The starting design is a nanobody modelled against a bacterial dTTP/UTP pyrophosphatase. Its CDR3 runs alongside a target strand, pairing backbone to backbone, while CDR1, CDR2 and part of the framework rest on a helix and a nearby loop.

Target: MKKIILASLSPRRKELLSAVGLKFEIHPSSFEEKETHISPARLALHNAIGKANDIAEKHKNSIVIGVDTVVAYKKHIIGKPKNKQDAKRILNLLNGTTHRVVSAICVIDTAENKMYTDTEVTYIEMDCITEKEIAAYISHGEGADKAAGYAIQGIGGLFIKKIRGDYFNVVGLPMHKLKKILEKAGVKII

Starting nanobody: QVQLVESGGGLVQAGGSLRLSCAASGFTPNTDESHWYRQAPGKEREWVAAIFLDDVFIHYADSVKGRFTISRDNAKNTVYLQMNSLKPEDTAVYYCNVKRLISDGEYDLYWGQGTQVTVSA

Here is the predicted structure of the unmutated complex.
């Protein structure tokens, strides 16, 4: 039986996969993610493939899962905050707007020499929030290591008016599309 | 079925240059991912460089940045690795790898047989 590997250190992705009963190992990728001015879907796909490749070359008879998630607003790709001031800038940029969460998944079957990819786009409507709320949120530190400076699963979820798409994609892993890809690779979660 | 043939390896002194070629039975320039890997004696294979989407995505391993350049000639169905300022630690068998899109989101993976590069001190 092929071992399943998640090429990510993300605790949220680990939690999502564990919640559905998938048995897997974690082998974080050392692939250097690219941040450029191209379409969010192409960027996410490139990074997801790179992460999966980095691990797949080291593991025989394995199913390797790579994931990348980017946040986009208009023509901007929104990364992780550099510091608290940048977190404030990012949250003010997104305040009262609709932004996109774009993930790509890549599954490499090293035994069959096959690769499968897909992307997922989810739209997030952020409510109008006050400067006092933004400052309080940044002080909590929850969003410091998150793209766009917030976490939907935690306190940051209080700011979200509406989600149009896959909630799990916003968390960090589009679980429905991952299920479909894993089925193509002969992996049955249910 | 894609066949990949690497060439251009050889013996070179430190500081020298070599150009590797990977000829294929056909590339799909906008969808195929082309990669170079290398494997030194007694070590695991390591990734070196990648190109796809006509230079939109070009990546290098840290150990070769600024010295190696990956490129593609679509008319010749060939991917190149220009290796400059070679060091003894670049000694390895170099492999071409192609990830070819077969249908939406599904790829077949192909490997060449490799070409030896030896860099003398």
């Amino acid at each position: 039986m092929k071992k399943i590997i998640l090429a990510s250190l993300s605790p949220r992705r680990k939690e999502l996969l564990s919640a559905v009963g998938l048995k897997f190992e974690i082998h974080p990728s050392s692939f250097e993610e690219k941040e450029t001015h191209i379409s969010p879907a192409r960027l996410a796909l490139h990074n997801a493939i790179g992460k999966a490749n980095d691990i797949a070359e080291k593991h025989k008879n394995s199913i390797v899962i790579g994931v990348d998630t980017v946040v986009a607003y208009k023509k901007h790709i929104i990364g992780k905050p550099k510091n608290k001031q940048d977190a404030k800038r990012i949250l003010n940029l997104l305040n009262g707007t609709t932004h996109r969460v774009v993930s790509a998944i890549c599954v490499i079957d090293t035994a069959e020499n096959k690769m499968y990819t897909d992307t997922e786009v989810t739209y997030i409507e952020m409510d109008c929030i006050t400067e006092k709320e933004i400052a309080a949120y940044i002080s909590h530190g929850e969003g410091a290591d998150k793209a766009a400076g917030y976490a939907i699963q935690g306190i940051g979820g209080l700011f979200i008016k509406k989600i149009r798409g896959d909630y799990f994609n916003v968390v960090g892993l589009p679980m429905h599309k991952l299920k479909k890809i894993l089925e193509k690779a002969g992996v049955k979660i249910i | 079925q894609v066949q990949l043939v690497e060439s251009g390896g050889g013996l070179v002194q430190a500081g020298g240059s070599l150009r590797l070629s990977c000829a294929a039975s056909g590339f799909t320039p906008n969808t195929d991912e082309s990669h170079w890997y290398r494997q030194a004696p007694g070590k695991e294979r390591e990734w070196v460089a990648a190109i796809f989407l006509d230079d939109v995505f070009i990546h290098y391993a840290d150990s070769v940045k600024g010295r190696f350049t990956i490129s593609r000639d679509n008319a010749k169905n060939t991917v190149y690795l220009q290796m400059n300022s070679l060091k003894p630690e670049d000694t390895a068998v170099y492999y071409c790898n192609v990830k070819r899109l077969i249908s939406d989101g599904e790829y077949d993976l192909y490997w060449g047989q490799g070409t030896q590069v030896t860099v003398s001190a």

Residues are numbered sequentially along each chain, with no antibody scheme. Every structure and binding change here comes from a computational model, and none is measured. Each step mutates the nanobody and compares it with the parent, the best design up to that point.

## Step 1: D108R

D108, in CDR3, forms a salt bridge with target K114. Carrying D108R, the nanobody is probably a far weaker binder than the parent, and it has no reliable pose. Trading attraction for repulsion may be too costly in this parent, though that is a guess without a structure.

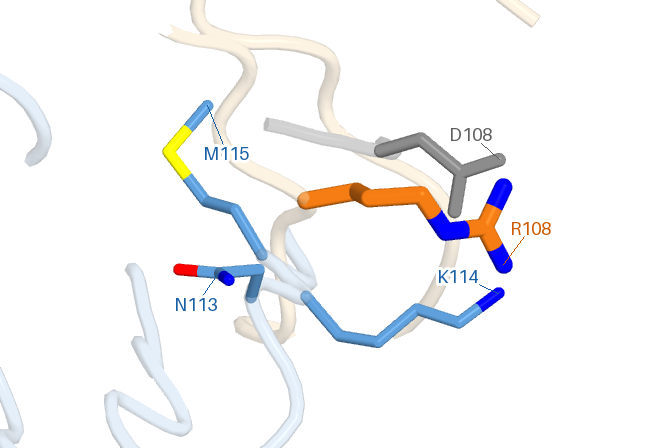
D108R laid onto the parent's pose near target N113, K114 and M115, with the old side chain gray, the new one orange and target residues blue. The close-ups each come from a single predicted structure, whose polar contacts are dashed; the text follows the consensus of the predictions, so the two can differ.

## Step 2: G105L

The backbone of G105, in CDR3, hydrogen bonds to that of target T117. Taken on its own, G105L is predicted to disfavor binding heavily. The model finds no convincing placement. Glycine allows backbone shapes that other residues resist, and the pairing may need one.

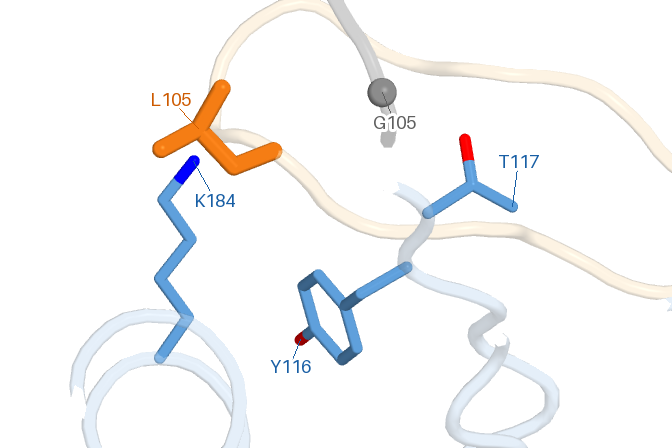
G105L laid onto the parent's pose, with target Y116, T117 and K184.

## Step 3: I58S and L109D

I58, in CDR2, only grazes target K34. L109, in CDR3, lies against target N113 and K114 and pairs with the N113 backbone. The predicted interaction suffers badly in the double mutant, whose pose is uncertain. Putting a charge where leucine packed could be costly, but the two mutations cannot be separated.

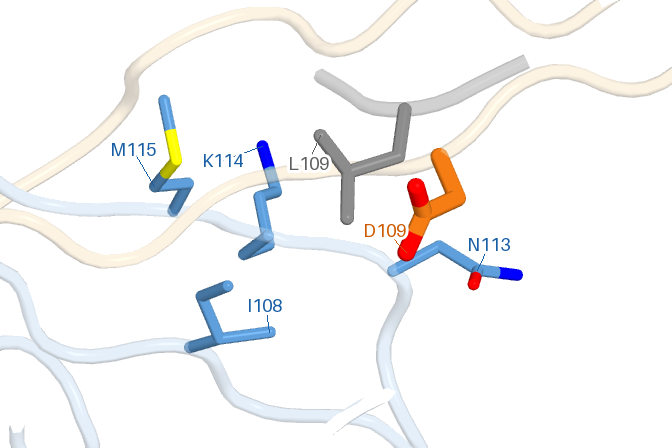
L109D laid onto the parent's pose, with target I108, N113, K114 and M115.

## Step 4: K99F

K99, in CDR3, rests against target M115. Compared with the parent, the K99F variant's computed binding is judged better, and it becomes the new parent.

F99 keeps M115 and also reaches I49 and N53 on the target helix. An aromatic ring probably suits this largely hydrophobic spot better than a charged lysine. Elsewhere, nanobody N97 gains a hydrogen bond to target N53, while nanobody K65 loses its salt bridge to target E32.

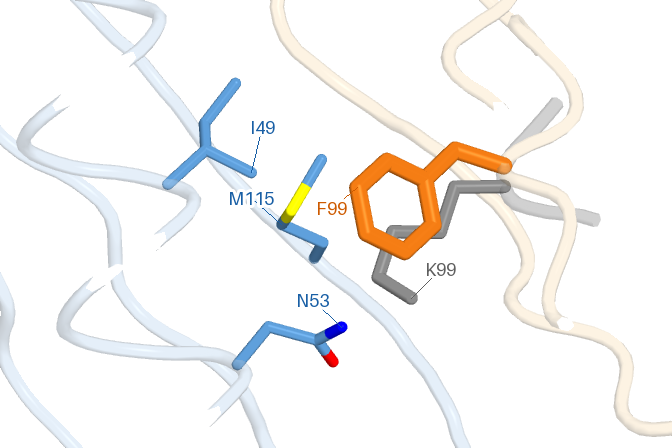
K99F with target I49, N53 and M115.

## Step 5: H35N

H35, in CDR1, has no consistent contact with the target. Versus the parent, H35N is predicted to bind much worse and yields no dependable pose. The contacts don't explain this, though the histidine may support the nanobody's own binding surface.

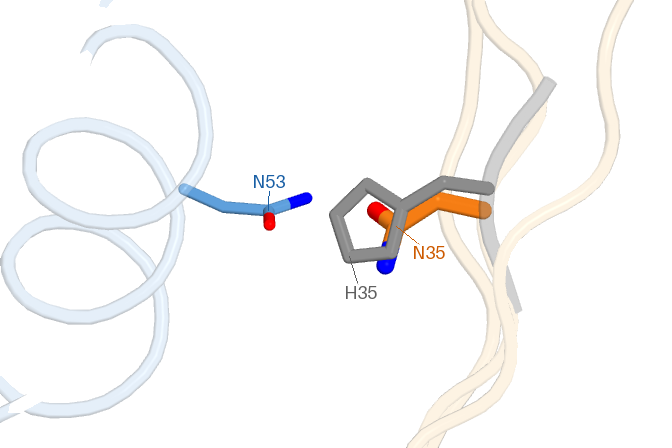
H35N with target N53.

## Step 6: I58T and D108R

I58 now makes no lasting target contact, and D108 still has its salt bridge with target K114. Carrying I58T and D108R, the nanobody is probably a stronger binder than the parent, so both are kept.

T58 makes a backbone hydrogen bond to target K34. R108 hydrogen bonds to the backbone of target E112 and lies along K114 despite their like charges. D108R fared very poorly in step 1, so its effect seems to depend on its company, which now includes F99 and T58. Neither mutation here can take sole credit.

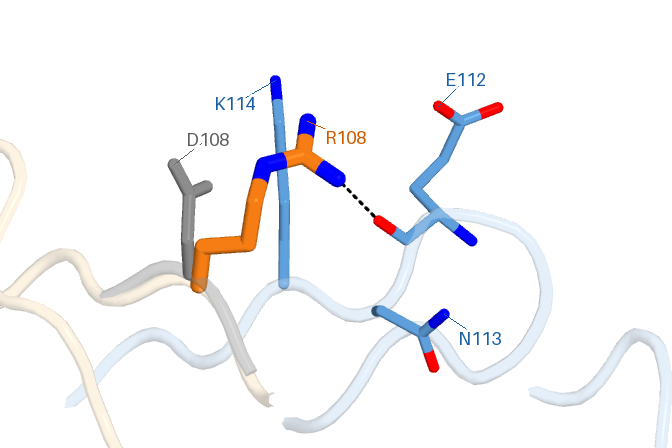
D108R with target E112, N113 and K114.

## Step 7: F57E and R108K

F57, in CDR2, leans on target I38, while R108 contacts target E112 and K114. Together, F57E and R108K are predicted to disfavor binding strongly, and the parent stays.

The pose shifts. E57 finds a salt bridge with target K75, K108 has no stable partner, and the nanobody loses hydrogen bonds to target H46 and N53. The new charge pair apparently cannot make up for what is displaced, whichever mutation causes the move.

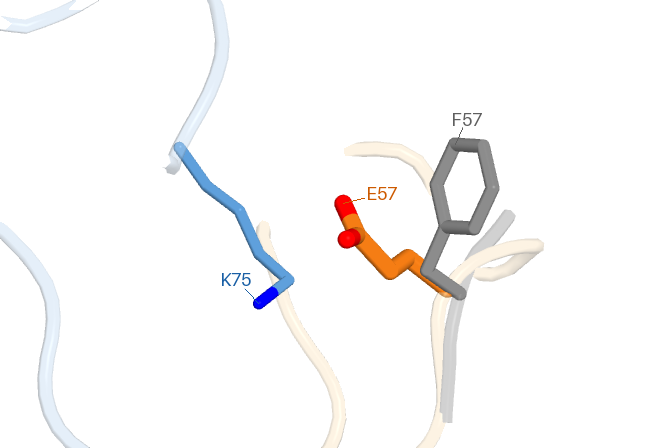
F57E with target K75, the parent laid onto the new pose.

## Step 8: E33Q

Nanobody E33, in CDR1, hydrogen bonds to target H46. With E33Q, the modelled interaction suffers. Q33 merely brushes target I49, and nanobody F52 loses touch with target K34. Glutamine is about the same size, so the charged carboxylate is probably the better partner for this histidine.

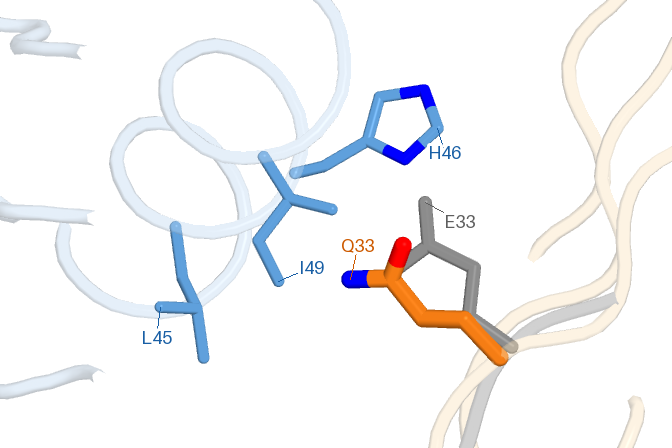
E33Q with target L45, H46 and I49.

## Step 9: E106R

E106, in CDR3, sits against target Y116 and forms a salt bridge with target K184. The E106R variant's predicted binding is judged far worse than the parent's. No trustworthy pose emerges. A likely reason is that arginine removes the salt bridge and brings a positive charge toward the lysine.

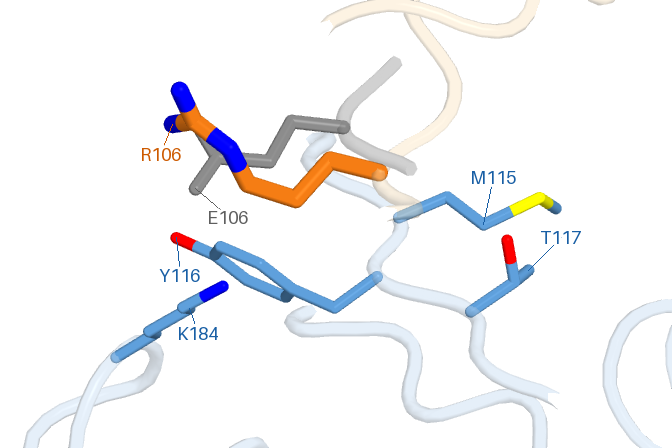
E106R with target M115, Y116, T117 and K184.

## Step 10: L53I and Y107M

L53, in CDR2, touches target R42. Y107, in CDR3, pairs with the backbone of target M115 and covers both M115 and T117. Versus the parent, the double mutant is expected to bind worse.

I53 lets go of R42. M107 keeps its hold on M115 but misses T117, and nanobody E106 loses its salt bridge to target K184. Reduced packing at either mutated site could be responsible.

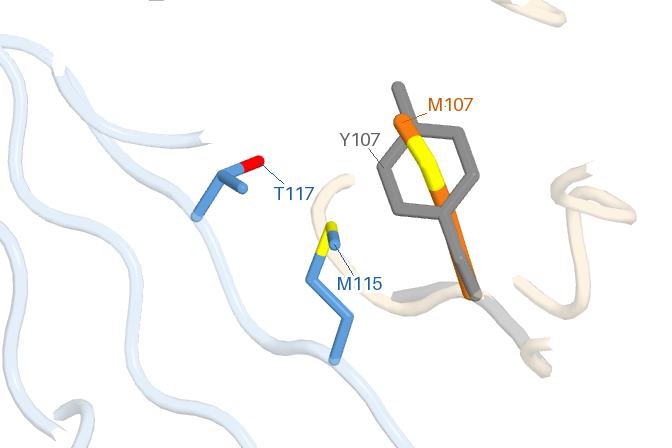
Y107M with target M115 and T117.

## Step 11: F52I and Y107F

F52, in CDR2, nestles against target K34, I38 and H46, and Y107 lies over target M115 and T117. Carrying F52I and Y107F, the nanobody is probably a much weaker binder, with no settled pose. One mutation removes a ring and the other only a hydroxyl. The ring looks the larger loss, but neither is tested alone.

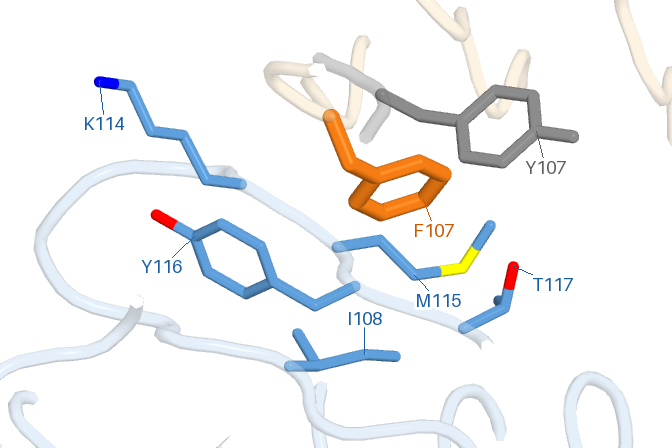
Y107F laid onto the parent's pose, with target I108, K114, M115, Y116 and T117.

## Step 12: T58G

T58 has a backbone hydrogen bond to target K34. On its own, T58G appears to disfavor binding in the model. The bond disappears, and neighboring CDR2 residues change partners. Glycine can make backbone bonds too, so threonine's branched side chain may help by holding the backbone in position.

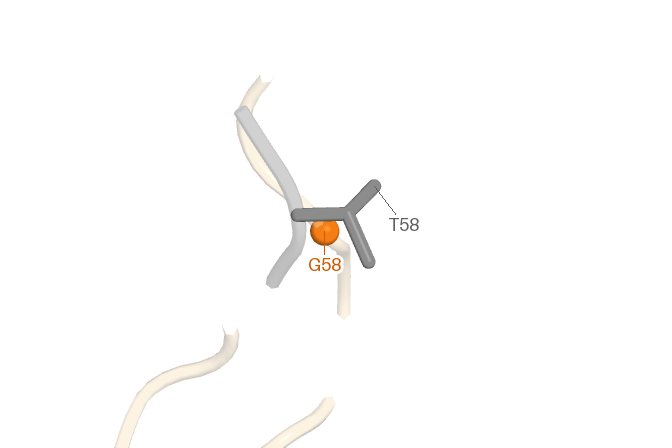
T58G, with no target residue close enough to be drawn.

## Step 13: L109I

L109 now packs against target I108, N113 and M115 and pairs with the N113 backbone. The predicted interaction benefits from L109I, which joins the parent.

I109 keeps those contacts and adds target K114. Isoleucine is similarly hydrophobic but branches closer to the backbone, which tends to favor a strand shape and may suit this pairing. Nanobody E106 also switches its salt bridge from target K184 to K114.

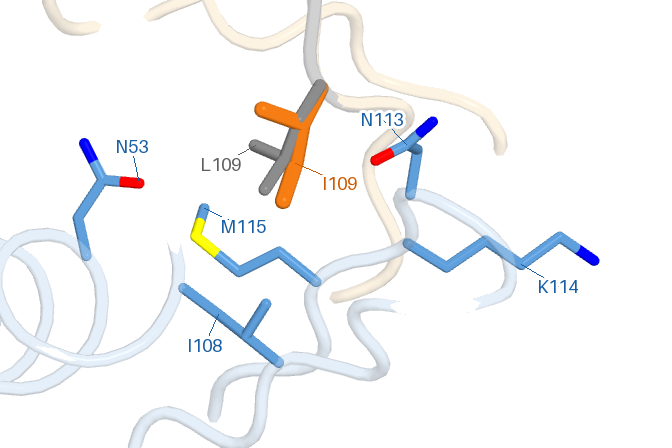
L109I with target N53, I108, N113, K114 and M115.

## Step 14: D32Q and R108L

D32, in CDR1, has a salt bridge with target R42. R108 bonds to the backbone of target E112, close to positively charged K114. The double mutant's computed binding is judged about equivalent, and the parent is retained.

Q32 has no regular partner, and L108 rests on K114. Either the lost polar contacts matter little, or packing and relief from repulsion offset them.

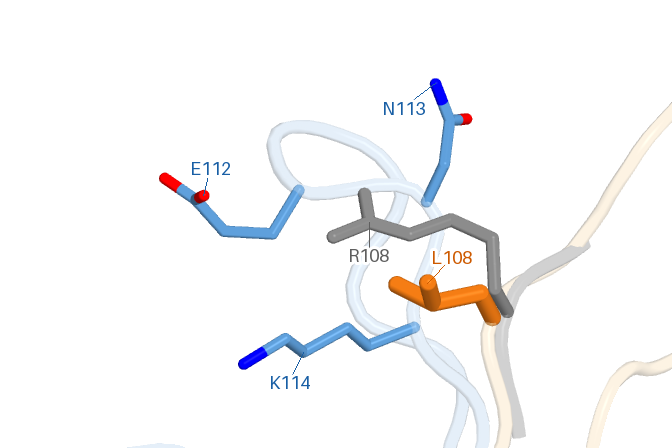
R108L with target E112, N113 and K114.

## Step 15: G105A

G105 pairs with the backbone of target T117. Versus the parent, G105A is predicted to bind worse. A105 keeps the hydrogen bond, so the contacts offer no explanation. Alongside the larger penalty for leucine, this suggests tight space or a backbone shape that prefers glycine.

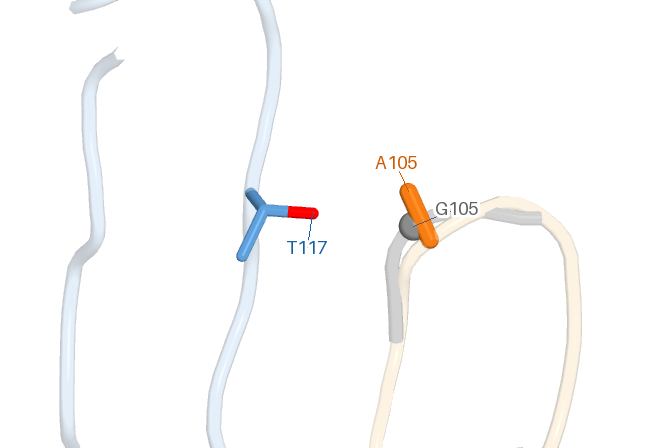
G105A with target T117.

## Step 16: I109T

I109 lies against target I108, N113, K114 and M115 and bonds to the N113 backbone. Carrying I109T, the nanobody is probably a far weaker binder, and the model cannot place it with confidence. Threonine branches like isoleucine but is smaller and polar, so hydrophobic bulk seems essential here.

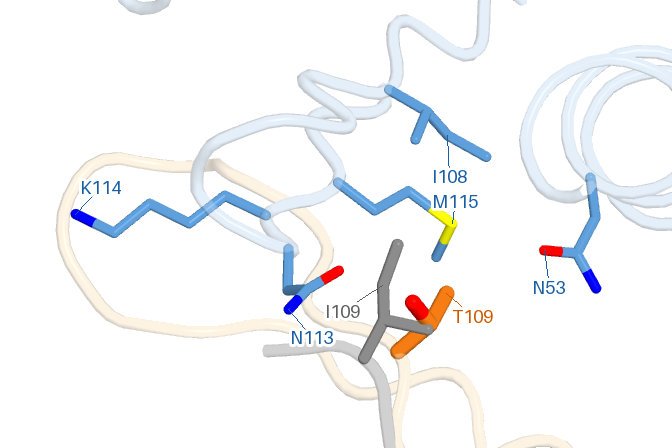
I109T laid onto the parent's pose, with target N53, I108, N113, K114 and M115.

## Step 17: S34V

S34, in CDR1, makes no sustained target contact. Taken on its own, S34V is predicted to favor binding, and it is carried forward.

V34 has no steady contact either, so the effect is presumably indirect, perhaps through firmer packing inside the nanobody. Nanobody F57 gains target R42, Y107 regains target T117, and the E106 salt bridge returns from target K114 to K184. Nanobody R45 loses a salt bridge to target E57.

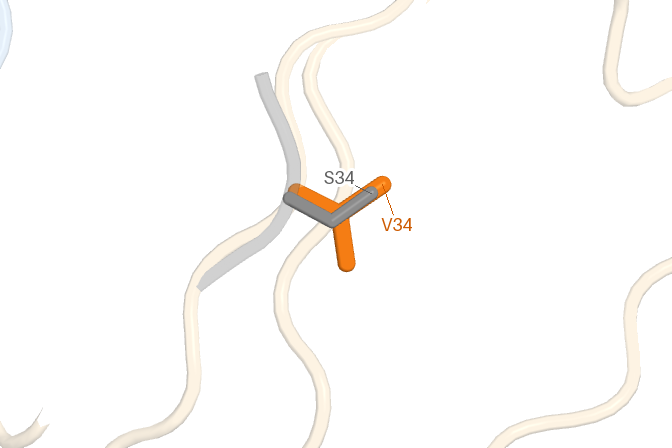
S34V, with no target residue close enough to be drawn.

## Step 18: E106T

E106 touches target Y116 and pairs its charge with target K184. With E106T, the predicted interaction suffers, so the parent stands. T106 still meets Y116 but cannot form the salt bridge. A neutral residue costs less than arginine did in step 9, which fits a preference for negative charge.

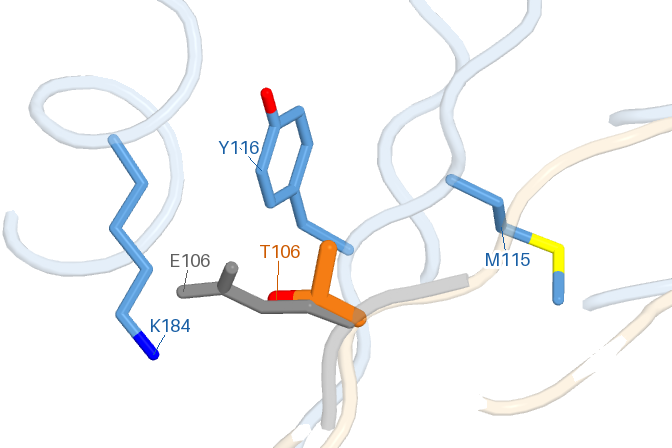
E106T with target M115, Y116 and K184.

## What this target wants

The best design is the one from step 17, carrying S34V, I58T, K99F, D108R and L109I. It has a confidently modelled interface and is predicted to bind far better than the start.

Final nanobody: QVQLVESGGGLVQAGGSLRLSCAASGFTPNTDEVHWYRQAPGKEREWVAAIFLDDVFTHYADSVKGRFTISRDNAKNTVYLQMNSLKPEDTAVYYCNVFRLISDGEYRIYWGQGTQVTVSA

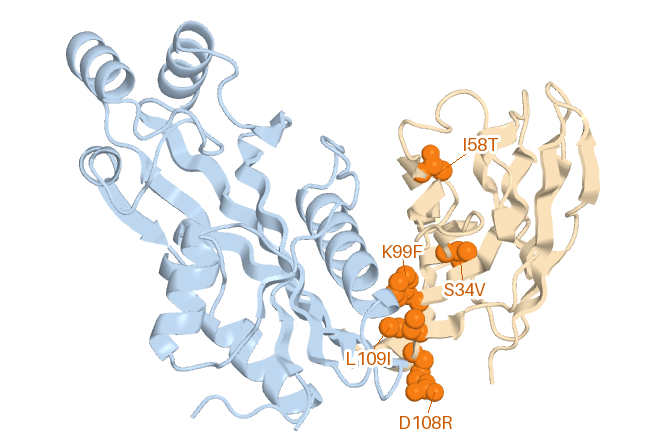
The final complex, with the target pale blue, the nanobody pale orange and side chains that differ from the start as orange spheres.

The predictions favor a CDR3 that pairs its backbone with target N113, M115 and T117. Along that stretch of the nanobody, they prefer glycine at 105, a negative charge at 106 for target K184, and a bulky hydrophobic residue at 109, with isoleucine ahead of leucine. Y107 covers target M115 and T117 and is worth keeping, though it is never changed alone. Position 108 depends on context, with arginine and leucine both workable in some combinations.

Toward the target helix, the predictions favor phenylalanine at nanobody position 99, spanning target I49 and M115, and glutamate at 33 for target H46. In CDR2, threonine at 58 helps hold target K34, while F52, F57 and H59 cover the helix and loop. The case for keeping the two phenylalanines rests on double mutants. Valine at 34 and histidine at 35 are favored without steady contacts of their own.

The changes to avoid, by these predictions, are a side chain at 105, a positive charge at 106, a small polar residue at 109, glycine at 58 and loss of the charge at 33.